Target, the circularly permuted BMC domain of the Salmonella typhimurium microcompartment shell protein PduB: EFVGTAIGDTLGLVIANVDTALLDAMKLEKRYRSIGILGARTGAGPHIMAADEAVKATNTEVVSIELPRDTKGGAGHGSLIILGGNDVSDVKRGIEVALKELDRTF

Starting design, a 71-residue minibinder: GPAEERAYLEELARESLEEAKKHGLSDLDTRKLGLILFFSRLVGAGIISRNSVEVMREFAREADIDFYVNN

Predicted structure:
């Protein structure tokens, strides 16, 4: 078994200069130049609250809240929250805020 | 063991890239989508470990994508 800690392993990914083709493939609105993706195994409540703090503190918005895939492509545990923004620096800051909030809450 | 976990994670990353290739995107966008799919699978399956973070960092470097980890 490959086990991370559900509380200690909160991950973020930031993609700059997102092509509209990539946004389309992800089924996201084609109005962001950068996206950030938060992955956490905590309950949805704390994750959503952290994203809320992020968008209040930065020029970003929550684009999508999704169930992650398991290794077979079915529904996995946890949640993914996608933030969007025009400047990569705003998205990086938003991800940093959200990760800090998740760490503080736990 | 750790070597078997690493091989499994590398295979999962390859499978994620193969799925991404089905979307008719540019090479770079395909690698970006592949990384996103891999990331999603790591979270969903609870395979967040030192090895999975290392494979993801290598994947991100090869895809020329900014990657941030809280641990």

The site centred on a largely hydrophobic sheet surface formed by target L11, L13, I15, I37, G39 and L80. Binder helix 2 lay across it, the binder's C-terminal strand paired with the backbone of target T10 to V14, and helix 1 reached the loops carrying target F2, R69 and T71. All structures were modelled, and their effects on binding were computed rather than measured.

Each candidate was built on and compared with the template, the best design up to that point. Residues belong to the binder unless assigned to the target.

## Candidate 1

In I36F+S40I+I48K+D66V, the replaced isoleucines had covered the sheet, S40 had hydrogen-bonded to the backbone of target R69, and D66 had formed a salt bridge with target K92. Predicted binding was essentially unchanged, and the template was kept. F36 traded target I15 for I82, I40 met target L80, and K48 paired with target D9, while V66 lost the salt bridge. Gains and losses may have cancelled.

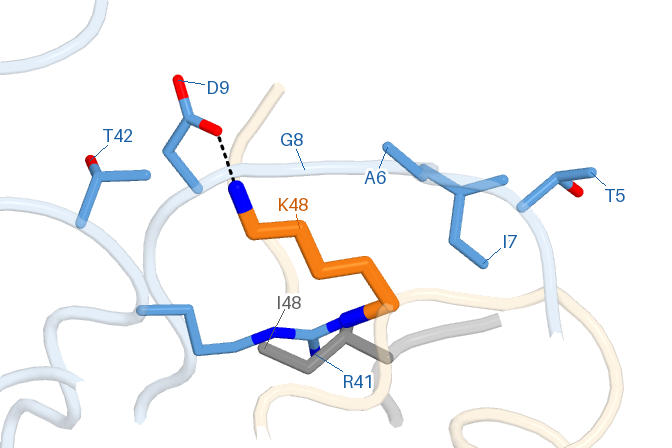
I48K near target T5, A6, D9 and R41, with the old side chain gray, the new one orange and target residues blue. Dashes in these pictures mark polar contacts in a single prediction; the text follows the consensus of the predictions, so the two can differ.

## Candidate 2

V43L enlarged a helix 2 residue that rested on target G39, P68 and L80. No appreciable effect on binding was predicted. Leucine also reached target A40 but lost a backbone hydrogen bond to target R41, possibly offsetting the added packing.

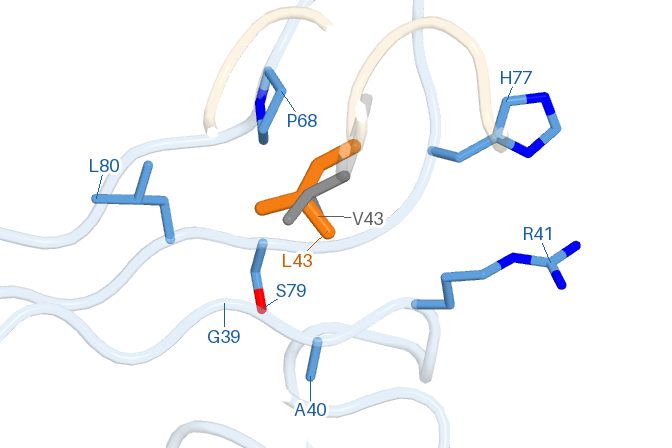
V43L among target G39, A40, P68 and L80.

## Candidate 3

H23L+K32W+R41N+I47L altered K32, which lay against target I15 and L22, R41, which sat near the like-charged target R69, and two marginal contacts. The set was predicted to impair binding severely. W32 added target F2, N41 and L47 had no stable partners, and the binder shifted, losing helix 1 contacts. The bulky indole may have forced the shift, although it was not tested alone.

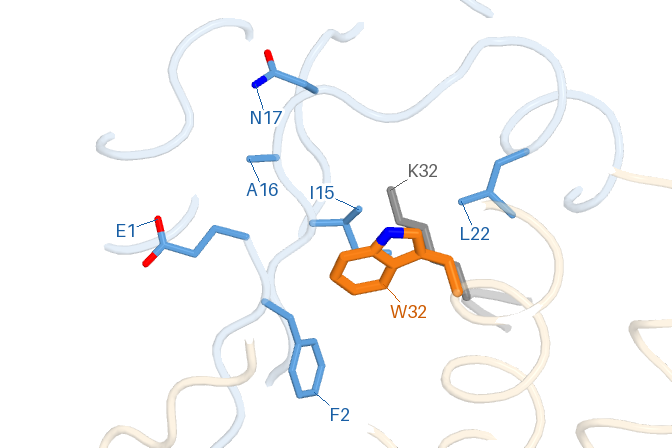
K32W beside target F2, I15 and L22.

## Candidate 4

E5M+E19Y+L25R+M56Y replaced residues touching target F2 (E5), R69 (E19, by a salt bridge), A21 and A25 (L25), and L11 (M56). Predicted binding was greatly impaired. The binder could not be placed reliably, so no new contacts could be assigned. Losing the salt bridge and bringing a charge to a nonpolar patch were both possible causes.

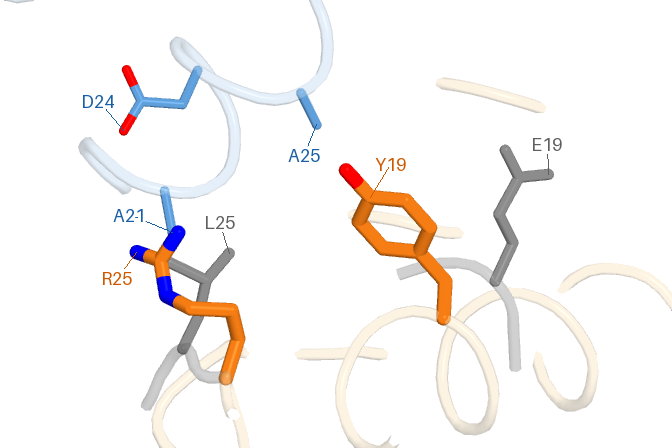
L25R and E19Y, with the old binder overlaid on the new pose and target A21, D24 and A25 drawn.

## Candidate 5

H23M+Y68S changed a histidine that grazed target A25 and a strand tyrosine that leaned on target V14. The pair was predicted to impair binding. M23 packed against target A25, while S68 kept the backbone hydrogen bond to target G12 but no longer covered target V14. Strand pairing without the ring's packing may have been insufficient in this pose.

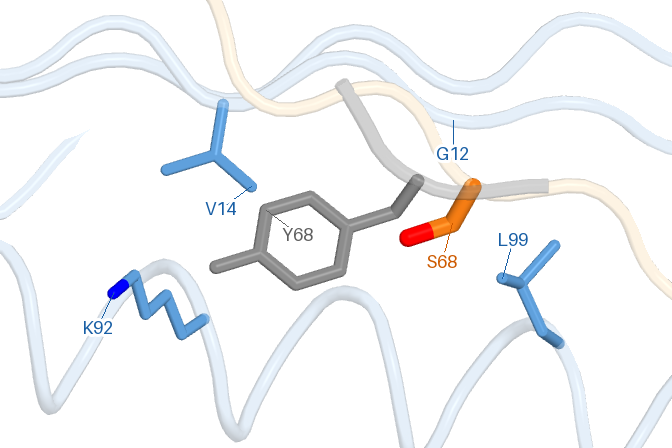
Y68S with target G12, V14, K92 and L99.

## Candidate 6

V43I exchanged the valine over target G39, P68 and L80. This mutation was predicted to improve binding, and the candidate became the template. Isoleucine kept those contacts and added target G78. Glycines leave room on a surface for a partner's side chain, but because leucine had brought no gain, the β-branched shape probably mattered along with size.

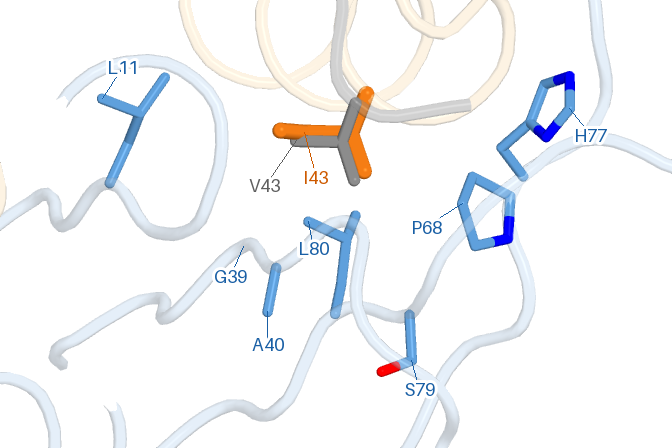
V43I among target G39, P68 and L80.

## Candidate 7

Y8H+F39W+Y68Q+V69I included two well-packed aromatics: F39 on target L11, L13, I37 to G39 and L80, and Y68, now on target G12, V14, I95 and L99. Computed binding stayed about level. The binder moved, W39 touched less of the sheet, and Q68 and H8 bonded to the backbone of target G4 and K72, respectively. New salt bridges from helix 1 may have compensated for the lost aromatic packing.

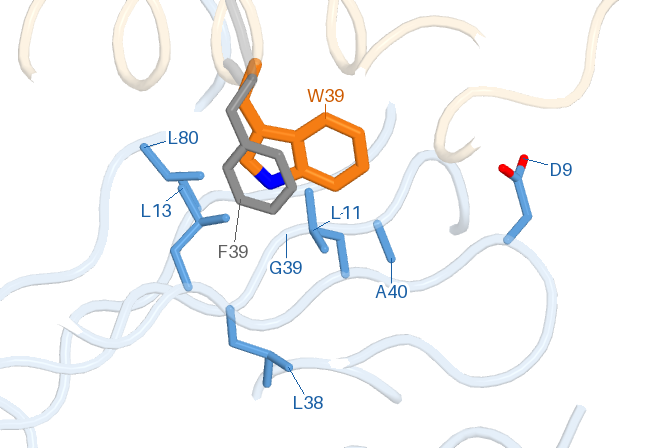
F39W over target L11, L13, G39 and L80.

## Candidate 8

In H23V+L25V+S40V+I48H, the main contacts at stake were those of L25 with target A21 and A25, and of I48 with target G8, L11 and R41. The combination impaired predicted binding. V40 reached target L80 and H48 hydrogen-bonded to target R41, but H48 left target L11 and V25 only brushed target A21. Reduced hydrophobic contact from both loops was a plausible cause.

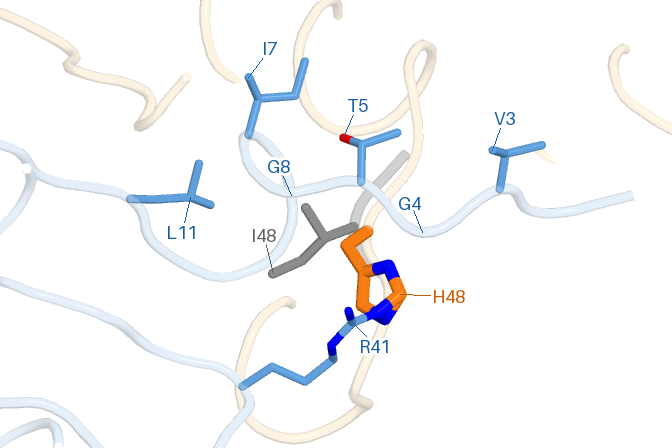
I48H near target G4, G8, L11 and R41.

## Candidate 9

K32R+G44S replaced a lysine lying on target L22 and a glycine whose backbone bonded to target H77. The predicted effect was neutral. R32 extended to target I15, while S44 exchanged the original bond for others to the backbone of target D70 and T71, perhaps an even trade.

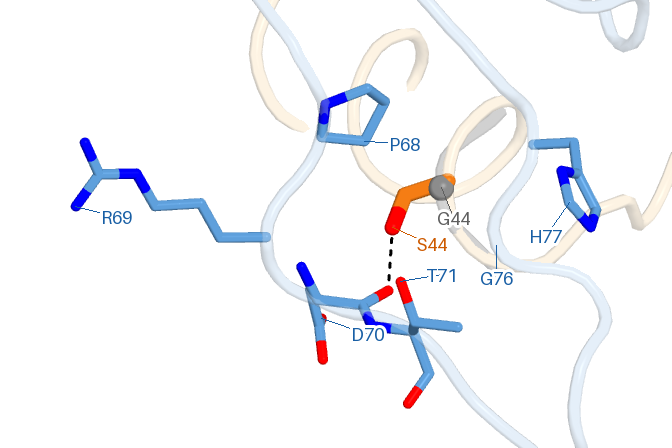
G44S beside target P68, D70, T71 and H77.

## Candidate 10

H23S shortened the residue skimming target A25. Binding was predicted to remain much the same. Serine made equally slight contact, suggesting that loss of the histidine did not itself explain candidates 3, 5 and 8.

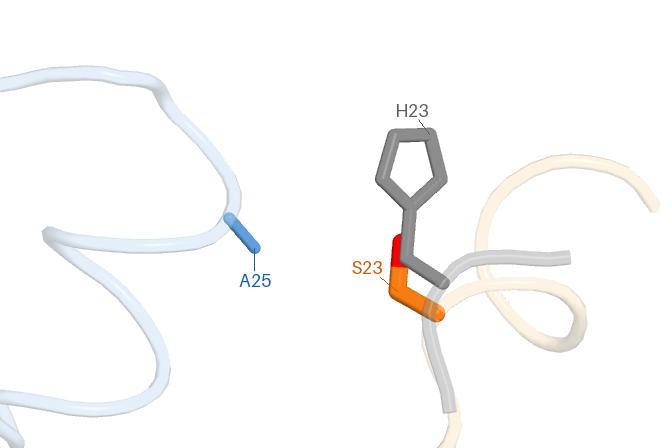
H23S next to target A25.

## Candidate 11

F39W+S40Q+D66W+F67V changed both phenylalanines on target L11 and L13, a serine near target L80, and the aspartate paired with the backbone of target V14. A large impairment of binding was predicted. W39 and V67 still contacted the sheet, Q40 met target L80, and W66 added target A16, V88 and K92, so these contacts did not explain the result. Elsewhere, I36 left target I15, I48 left target L11 and N70 lost its bond to target T10, possibly because the added bulk disturbed the fit.

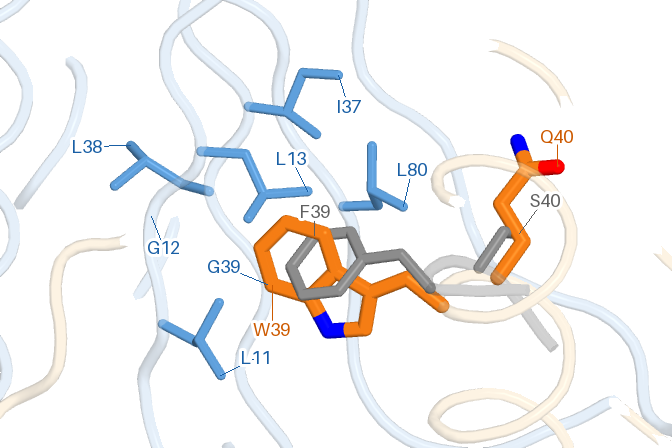
F39W and S40Q over target L11, L13, I37 and L80.

## Candidate 12

Y8F removed the hydroxyl from a helix 1 tyrosine in glancing contact with target T71. It made little difference to predicted binding. Phenylalanine remained just as peripheral, so the hydroxyl appeared dispensable.

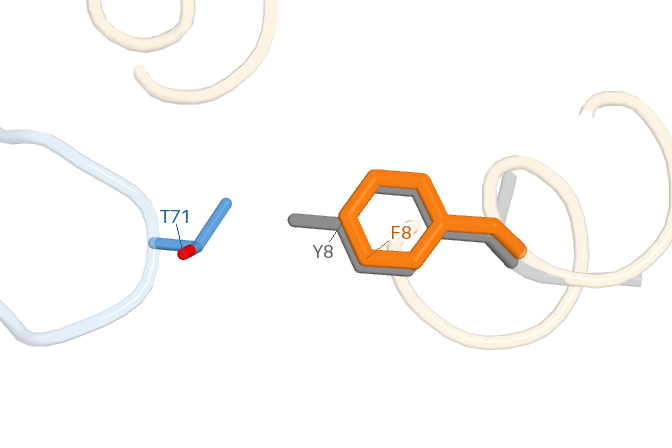
Y8F next to target T71.

## Candidate 13

S49T+D66E altered a loop serine with no regular partner and the aspartate bonded through its backbone to target V14. Predicted binding neither improved nor declined appreciably. T49 touched target G4 and E66 formed a salt bridge with target K92, but N70 lost its backbone bond to target T10, which may have balanced the gains.

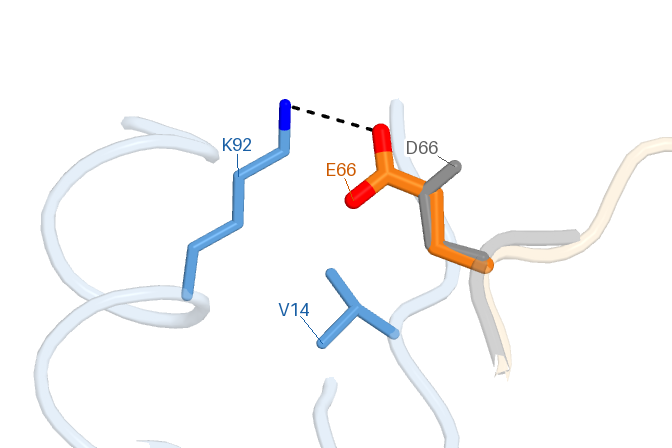
D66E with target V14 and K92.

## Candidate 14

Y8F+K32R+S49T+D66E combined mutations from candidates 9, 12 and 13, at positions where the main contacts were K32 with target L22 and D66 with target V14. Together they were predicted to improve binding, and all were carried into the new template. R32 added target I15 and a hydrogen bond to the backbone of target A16, T49 met target T5, and E66 paired with target K92. Arginine and glutamate reach farther than the residues they replaced, and several small gains probably accumulated, with none separable from the rest.

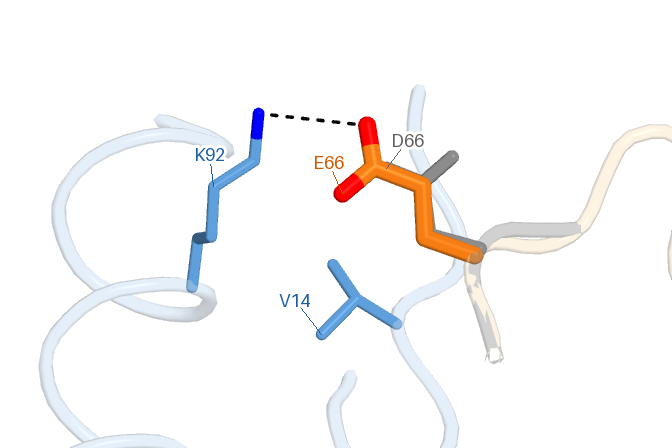
D66E opposite target V14 and K92.

## Candidate 15

M56L replaced a helix 3 methionine that lightly touched target L13. The candidate was on a par with the template in predicted binding. Leucine merely grazed target L11, consistent with a position at the margin of the interface.

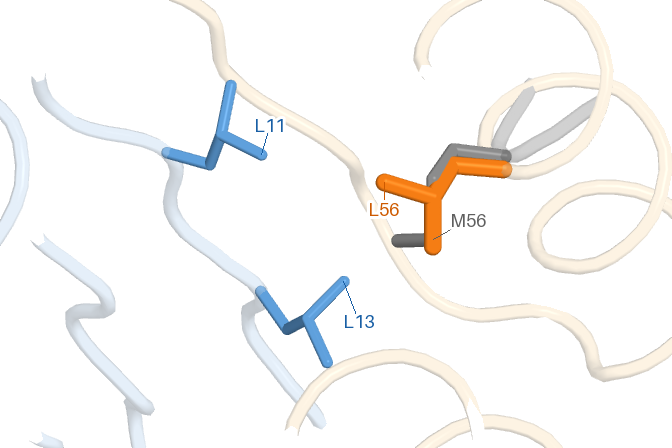
M56L near target L11 and L13.

## Candidate 16

E5M removed the charge from a helix 1 residue lying against target F2. It was predicted to impair binding slightly. Methionine found no lasting contact despite being more hydrophobic, and this loss may explain the decline. The effect seemed too small to account for candidate 4 by itself.

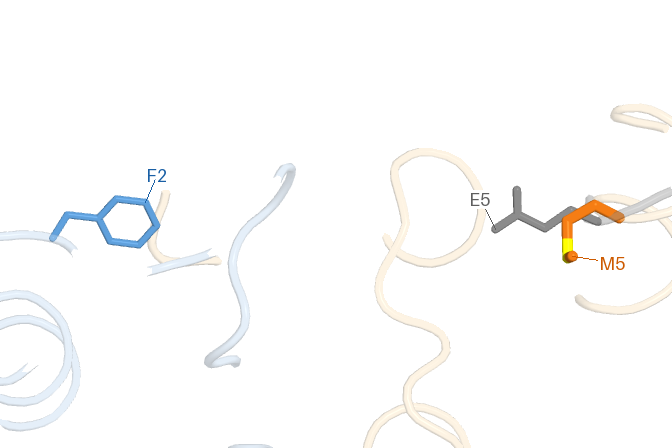
E5M beside target F2.

## Candidate 17

L42V+I65V trimmed L42, which had no consistent target contact, and I65, which sat on target L13 and I15. Predicted binding improved, making this the template. V65 retained both partners and V42 just reached target L11, while F39 gained target G12 and S40 bonded to the backbone of target R69. The smaller side chains may have let helix 2 settle more closely, although their roles were not separated.

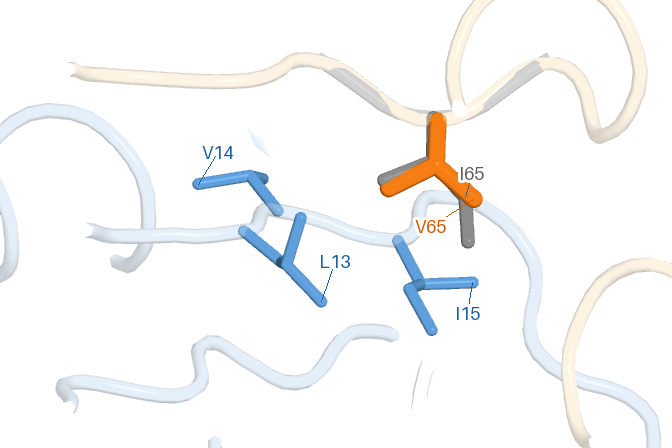
I65V over target L13, V14 and I15.

## Candidate 18

E11R+L37M+A45L+M56L involved peripheral residues: E11 lacked a stable partner, and the others only skimmed target R69, T71 or L11. No clear change in binding was predicted. L45 packed against target T71, but the rest stayed largely uninvolved, which probably limited the effect.

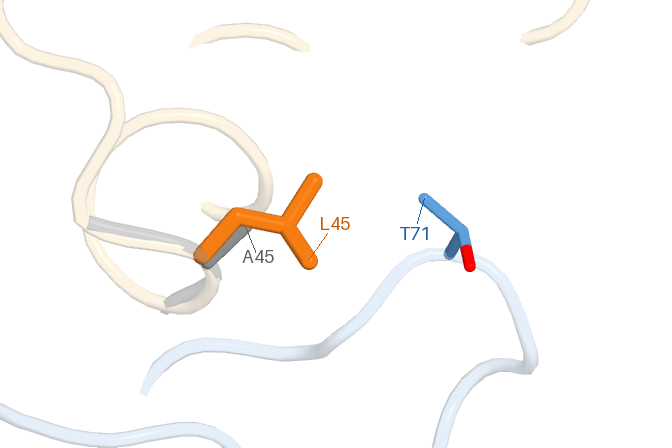
A45L next to target T71.

## Candidate 19

V69T introduced a hydroxyl into a strand residue resting on target L11. Modelled binding was comparable to the template's. Threonine preserved the contact, presumably because its branched shape resembles that of valine.

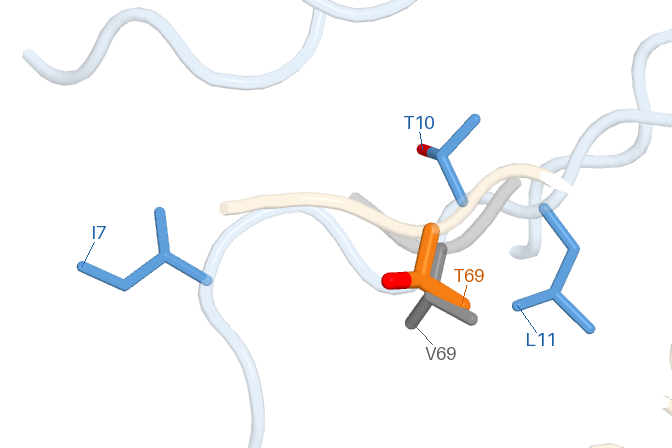
V69T with target I7, T10 and L11.

## Final design and interface preferences

The best design overall was candidate 17, carrying Y8F+K32R+L42V+V43I+S49T+I65V+D66E. These mutations were predicted to improve binding greatly over the starting design, and the interface was modelled with confidence.

Final sequence: GPAEERAFLEELARESLEEAKKHGLSDLDTRRLGLILFFSRVIGAGIITRNSVEVMREFAREADVEFYVNN

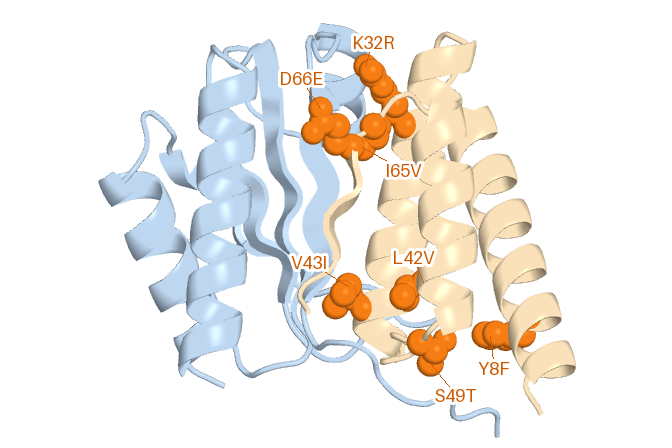
The final complex, with the target pale blue, the binder pale orange and side chains differing from the start as orange spheres.

The predictions favored a binder that covered the target sheet with closely fitting hydrophobic side chains: L35, I36, F39 and I43 from helix 2, supported by I48, V65 and F67. The clearest single preference was isoleucine over valine or leucine at position 43. Along the sheet edge, E66, Y68 and N70 paired with the backbone of target V14, G12 and T10, and the Y68 ring also covered target I95 and L99.

Around this core, the favored design kept L25 on target A21 and A25, and E5 on target F2. Long charged residues, R32 over target I15 and L22 and E66 beside target K92, helped as part of a group, as did the valines at 42 and 65. Positions 8, 23, 56 and 69 tolerated modest substitutions.

The predictions argued mildly against methionine at 5. They more clearly disfavored combinations that shortened or charged L25, reduced Y68 to serine, put tryptophan at 32, or added tryptophans at 39 and 66 while shrinking F67, although no single mutation in those sets could be held responsible.